The target was 3-dehydroquinate synthase, represented by this sequence: MAADERENGQRALLNLGHTFGHAIEAHMGYGNWLHGEAIAAGMVMAARTAERLGQFQAQETDRIIALFLRAGLPVHGPEAMSAEMYLPHMMRDKKVLAGELRLVLPLSIGRSEVRGSVAHDMVLAAINDCQQS

The starting design was a 73-residue minibinder: SEDDDEVEEAVEILESFADKSDDFSVKFSDERVDELVKAYKILKRSLKDGEELDWLTSVIIRALPYHFNVDDQ

Predicted starting complex, target first:
């Protein structure tokens, strides 16, 4: 059964950044990162994933990052949390098909979708893009 | 004091954004977003406990990425 495009778009907006952000919260222990901080970093990771998939432009990600930095929100994942540490938490957040991730990813500012079958290596690469080195 | 007036104005600004954060049809101008960011920073500096900070960050992350204007460039 195909999902309604309108429902997917609105539901996706509510959840942007949450799969990555919940992984941060779960891994770091609830209370160590504020919810909004974890989601902010998660939104940047989702945007970087969407860039690597060719559906979101880097300058849009840079605009989001600049806005978050002005607000004092984090744009990097925790230093102690390598990209591989995200996957177990992310897989528990939603049912997945045969080990494939389903992620809320942006199409443009203010517009997102649920994207299925995102390769683990692409997600790891996007998370690494958001690590401070 | 008059410095406390700045905090009270920041609260009113943030609450106006919180009232609209669930309406995804609302878009904010860059000037409104700057106003929100300034209010957020004032309150973040002034708040004393983690529960208030959690609420504050929840409002800002719902308002900013869903509601700011797209560049016409």
């Amino acid at each position: 059964m195909a999902a309604d495009e309108r429902e997917n778009g609105q539901r996706a907006l509510l959840n942007l950044g949450h799969t990555f952000g919940h992984a941060i919260e779960a891994h770091m222990g609830y209370g160590n990162w504020l919810h909004g901080e974890a989601i902010a970093a998660g939104m940047v990771m989702a945007a970087r994933t969407a860039e690597r998939l060719g559906q979101f432009q880097a300058q849009e990600t840079d605009r989001i990052i600049a806005l978050f930095l002005r607000a004092g929100l984090p744009v990097h994942g925790p230093e102690a949390m390598s990209a591989e540490m995200y996957l177990p938490h992310m897989m528990r957040d939603k049912k997945v098909l045969a080990g494939e991730l389903r992620l809320v990813l942006p199409l443009s500012i203010g517009r997102s979708e649920v994207r299925g079958s995102v390769a683990h290596d692409m997600v790891l690469a996007a998370i690494n893009d958001c690590q401070q080195s | 004091s008059e410095d406390d007036d700045e905090v009270e104005e920041a609260v009113e600004i943030l609450e106006s954004f919180a009232d609209k954060s669930d309406d995804f049809s609302v878009k904010f101008s860059d000037e409104r977003v700057d106003e929100l960011v300034k209010a957020y920073k004032i309150l973040k500096r002034s708040l004393k406990d983690g529960e208030e900070l959690d609420w504050l960050t929840s409002v800002i992350i719902r308002a900013l990425p869903y509601h700011f204007n797209v560049d016409d460039q």

The site combined a hydrophobic surface, including target L13, L34, M43, L67, F68 and A71, with charged residues such as E37, R63 and R70. The binder met it with its second and third helices and neighboring loops. All structures and binding effects described here were computed, not measured. Each variant was made from the best design so far, called the parent.

D34Y was predicted to be detrimental to binding, relative to the parent. Binder D34, on helix 2, had formed a salt bridge with target R70, and with tyrosine there the binder could not be placed reliably. Losing the negative charge opposite that arginine was a plausible cause.

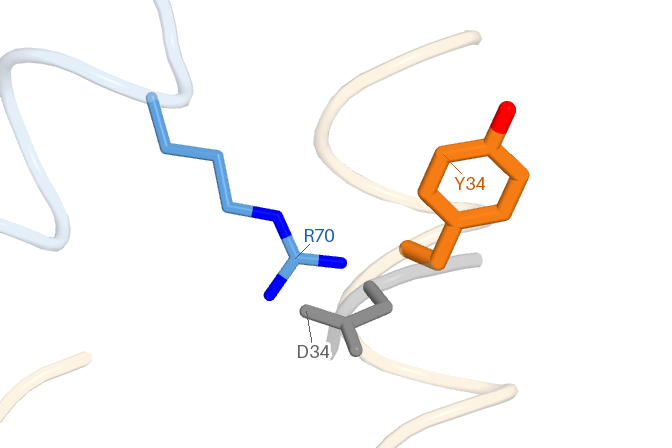
D34Y beside target R70, with the old side chain in gray, the new one in orange and the target in blue. In every panel, a dashed line is a polar contact in that particular model; the text counts only contacts that most of the models share.

Y40Q was a predicted loss for binding. The binder's Y40, also on helix 2, had rested against target A71, while the glutamine variant had no dependable binding mode. A flexible, polar amide was probably a poor substitute for a broad ring on this nonpolar patch.

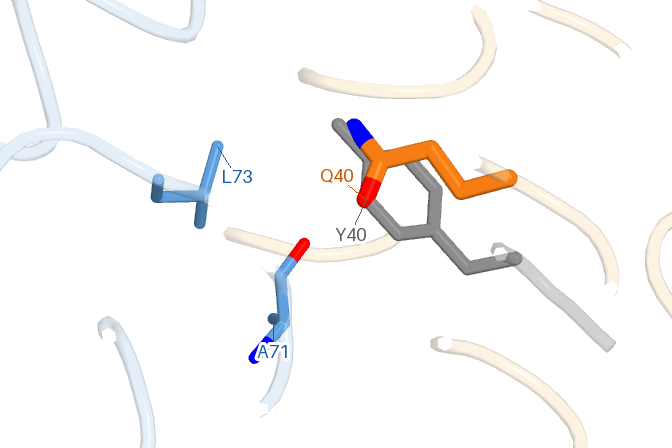
Y40Q with target A71 and L73.

D71E appeared inconsequential for predicted binding. Neither acid made a lasting contact from this position in the binder's tail, so an extra methylene presumably had little to act on. The parent was kept.

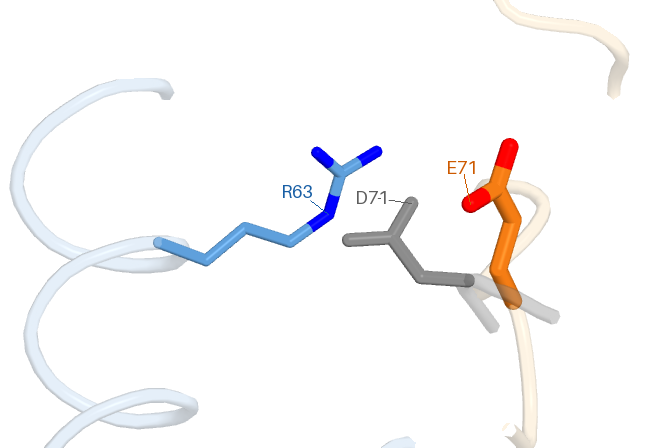
D71E shown with target R63.

The E8R+S58M+Y66N variant was modelled as binding less tightly than the parent. Binder E8, on helix 1, had no regular partner, S58 on helix 3 grazed target H35, and loop residue Y66 lay against target L13 and hydrogen-bonded to its backbone. The variant gave no trustworthy complex, and the blame could not be assigned to any one replacement.

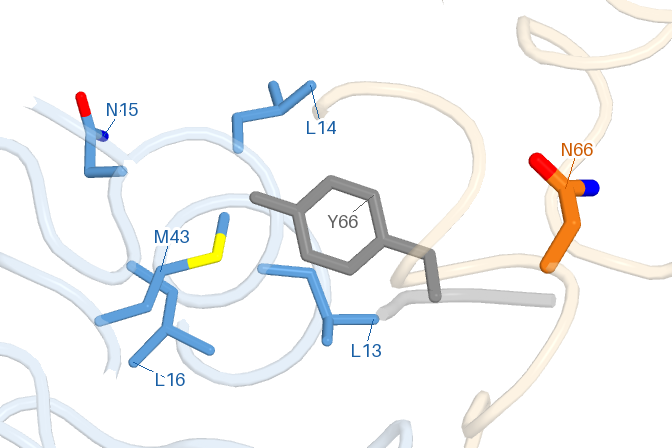
Y66N, with the variant laid onto the parent's pose, near target L13, L16 and M43.

For Y40W, the prediction was that binding went down. Where the binder's tyrosine had leaned on target A71, tryptophan left the whole placement uncertain. Together with the glutamine result, this suggested that the position favored tyrosine's particular size and shape.

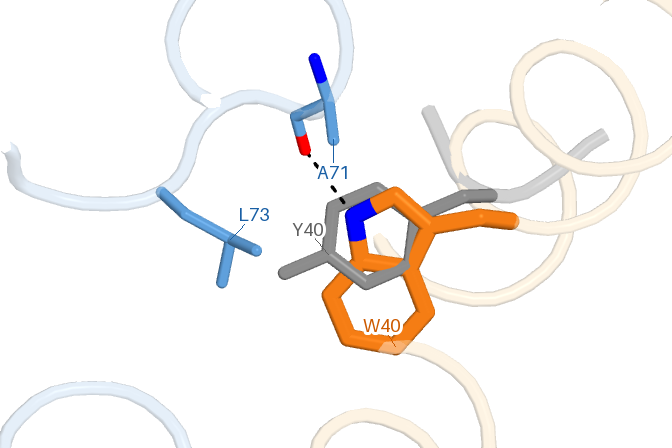
Y40W beside target A71 and L73.

K41E+L64W+V70Y was expected to harm binding compared with the parent. Binder K41, on helix 2, had hydrogen-bonded to the backbone of target R70 and touched A71, while the binder's loop residues L64 and V70 met target L67 and I109, respectively. No convincing arrangement emerged for the variant. Glutamate cannot donate lysine's hydrogen bond, and the large rings may have crowded the loop, but these effects were not separated.

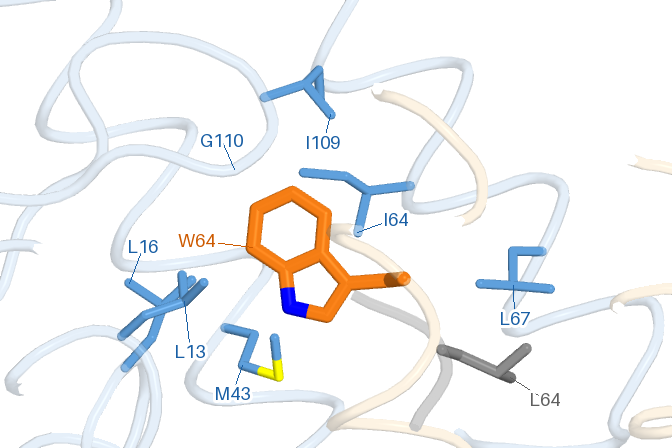
L64W among target residues including M43, I64, L67 and I109.

F68L was a computed gain for binding and became the parent. In the loop after helix 3, the binder's phenylalanine had touched target R63, L67 and I109. Leucine kept only R63 in this model, while binder Y66 picked up target M43. The smaller side chain may have let the loop settle better, although its own contacts did not explain the gain.

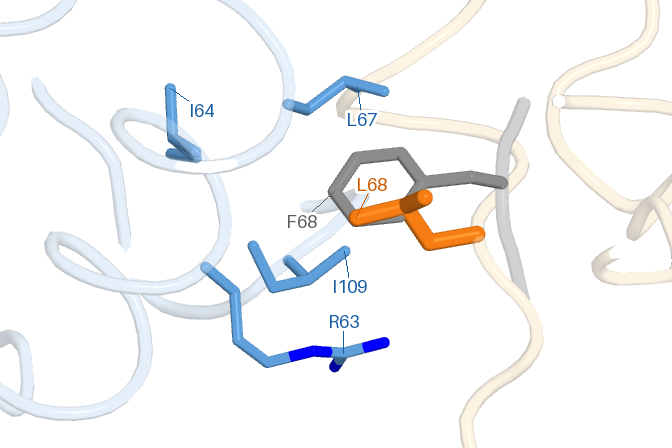
The binder's F68L replacement with target R63, I64, L67 and I109.

Y40W, now on the F68L parent, appeared detrimental to predicted binding. This time the tryptophan sat against target A71 and hydrogen-bonded to its backbone, and binder I61 gained contact with target A40 and F68. These additions did not account for the loss, but tryptophan had now fallen short of tyrosine in two backgrounds.

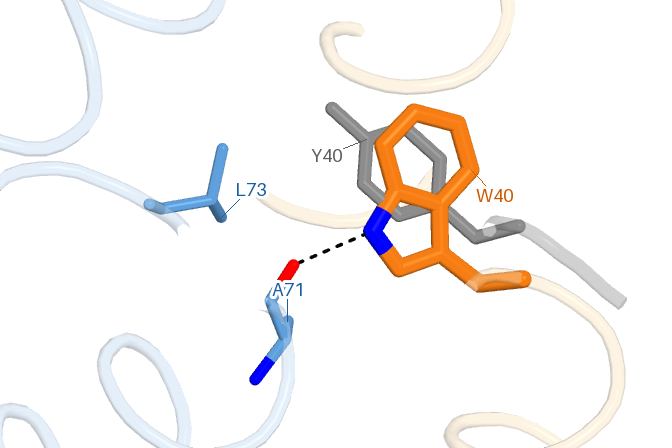
Y40W shown with target A71 and L73.

The G50R variant was predicted to bind more tightly than the parent and was carried forward. Glycine had made no sustained contact from binder helix 3. Arginine reached a target loop, hydrogen-bonding to the backbones of G31 and W33 and lying against G31 and L34. It probably suited the spot because its tip can donate to backbone carbonyls while its stem covers nonpolar surface. Binder T57 also gained contact with target L34 and a hydrogen bond to the backbone of G36, and binder I61 met target A40, though binder Y66 lost target G110.

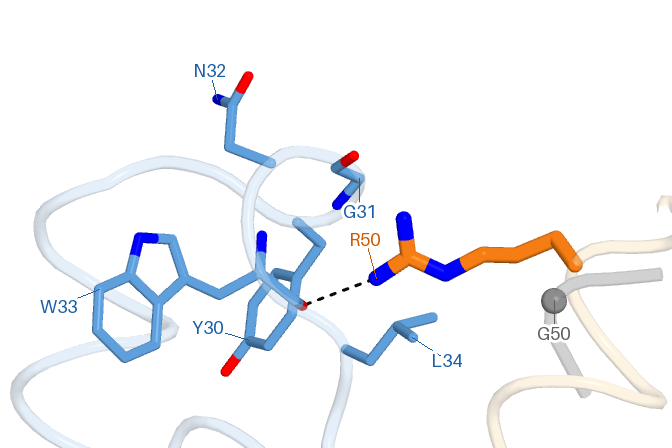
G50R alongside target Y30, G31, N32, W33 and L34.

With K44R, computed binding went up, and the replacement joined the parent. The lysine on binder helix 2 had already formed a salt bridge with target E37. Arginine preserved it and also touched target L34, suggesting that the longer side chain, with its flat tip, could pair with the acid while covering more surface.

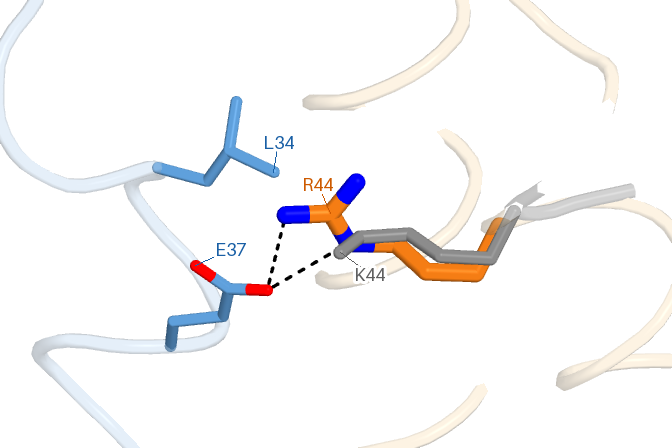
K44R with target L34 and E37.

I60L was likely, by prediction, to weaken binding relative to the parent. Isoleucine on binder helix 3 had nestled against target L73, whereas leucine only brushed A71 and L73. The two side chains are the same size, so moving the branch point seemed enough to loosen the fit. Binder L68 also lost a contact it had made with target L67 in this parent.

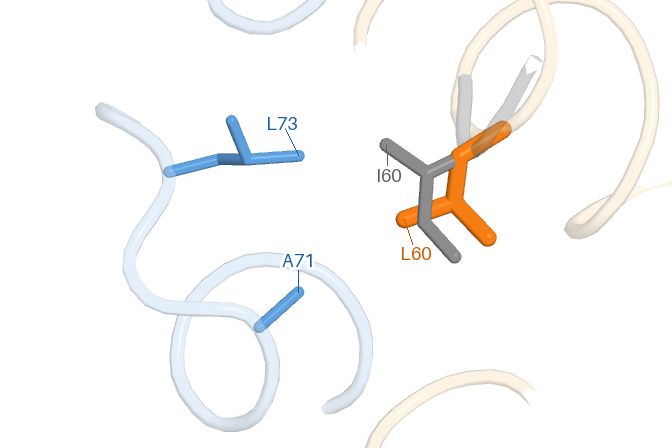
I60L beside target A71 and L73.

V33A was a loss for modelled binding. Valine on binder helix 2 had only skimmed target L67 and R70, and alanine made no persistent contact. Even that light touch may have mattered, or the valine may have supported the binder's own fold.

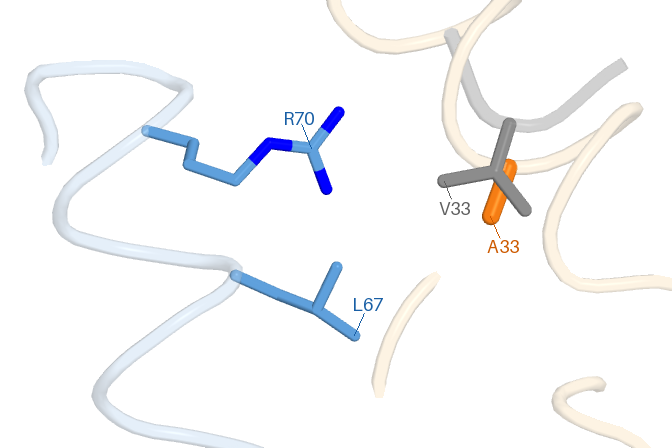
V33A with target L67 and R70.

D19E+D54E+Y66N appeared beneficial to predicted binding, and all three replacements were kept. Binder position 19, on helix 1, had no stable target partner either way. On helix 3, E54 retained the aspartate's hydrogen bond to the backbone of target H35 and added contact with L34, perhaps through its longer reach. Binder N66 kept the tyrosine's packing and backbone hydrogen bond with target L13 but gave up L16 and M43. Elsewhere, binder T57, P65 and V70 gained target E37, I64 and I109, respectively. No single replacement could take the credit, and Y66N had now featured in both a losing and a winning combination.

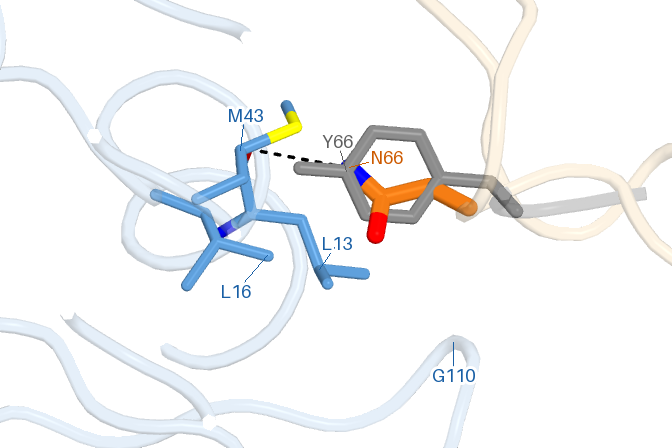
Y66N among target L13, L16, M43 and G110.

The P65V variant was computed to hold the target less tightly than the parent did. The binder's loop proline had fitted against target M43, I64 and F68, while valine touched L13 and M43. Binder L64 and L68 picked up target F68 and I64, respectively, but binder F24, T57 and I61 lost target L14, E37 and I39. Such scattered changes suggested that proline's rigid ring helped position the wider interface.

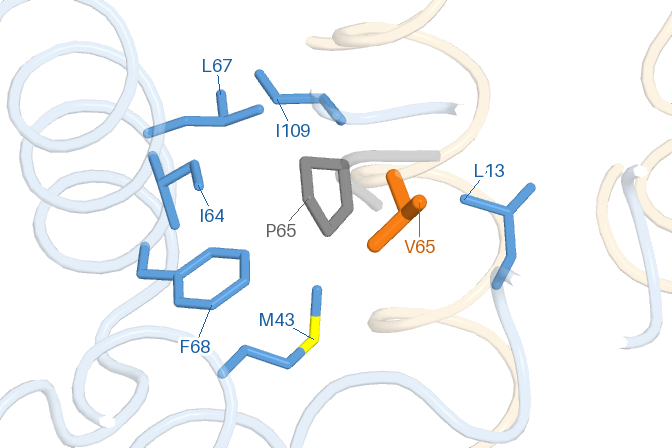
P65V with target residues including L13, M43, I64 and F68.

For D34E, predicted binding was flat, and the parent kept its aspartate. Both acids formed the salt bridge from binder helix 2 to target R70. Read alongside D34Y, this implied that charge mattered more here than exact length.

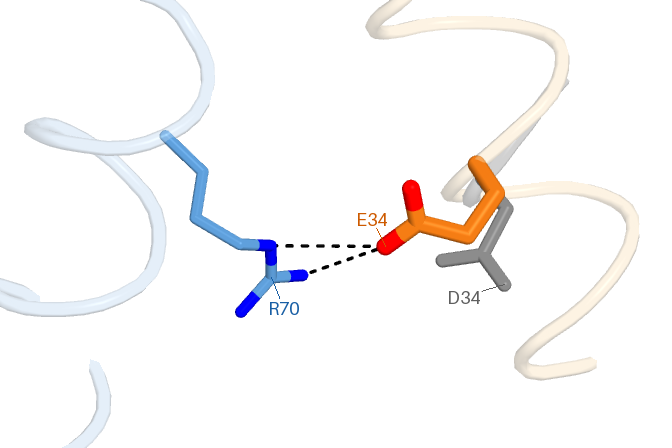
D34E beside target R70.

L53R was predicted to be strongly detrimental to binding, relative to the parent. Both leucine and arginine touched target L34 from binder helix 3. Binder R44 gained a hydrogen bond to the backbone of target G72 and binder L68 met target R63, while binder T57 and N66 lost their packing against target E37 and L13, respectively. These shifts did not readily explain so large a drop. One possibility was the cost of placing a charge against target L34, near the binder's R44 and R50.

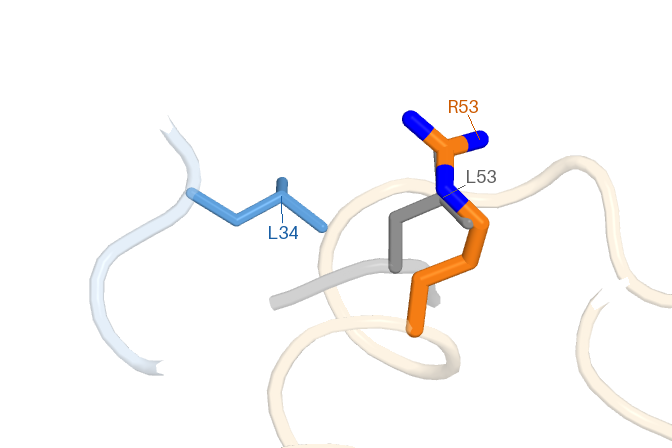
L53R with target L34.

The best design overall carried D19E+K44R+G50R+D54E+Y66N+F68L and was predicted to bind far better than the start, with a confidently modelled interface. Its sequence was: SEDDDEVEEAVEILESFAEKSDDFSVKFSDERVDELVKAYKILRRSLKDREELEWLTSVIIRALPNHLNVDDQ

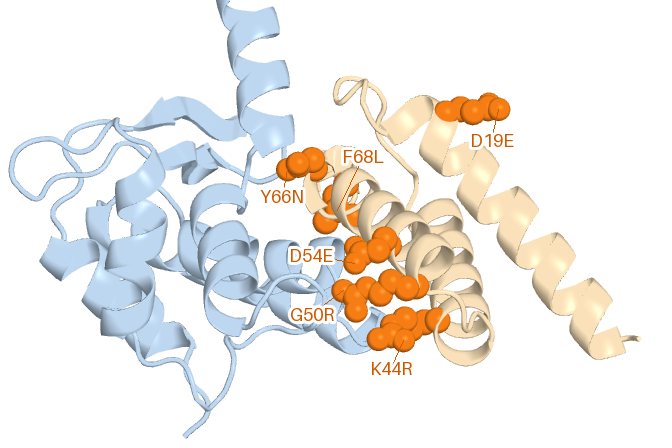
The whole final complex, with the target in pale blue, the binder in pale orange and the side chains that differ from the start as orange spheres.

Against this target, the predictions favored a closely fitted hydrophobic center. On binder helix 3, that meant leucine at 53 against target L34 and isoleucine at 60 against target L73. Binder T57 and I61, never varied, sat over target G36 and its neighbors. In the following loop, proline at 65 was preferred against target M43, I64 and F68, as was leucine over phenylalanine at binder position 68, which finished against target L67 and I109. Helix 2 did best with valine at 33 and tyrosine at 40.

Around that center, the predictions favored an acid at binder position 34 for target R70, arginine at 44 for target E37, and arginine at 50 for the backbone of target G31 and W33. Binder K41, E54 and N66 also hydrogen-bonded to target backbone, though their separate contributions were not isolated. The changes to avoid, on the same computed evidence, were replacing the acid at 34 with tyrosine, trimming V33, putting glutamine or tryptophan at 40, shifting the branch at 60, trading P65 for valine and, above all, putting arginine at 53.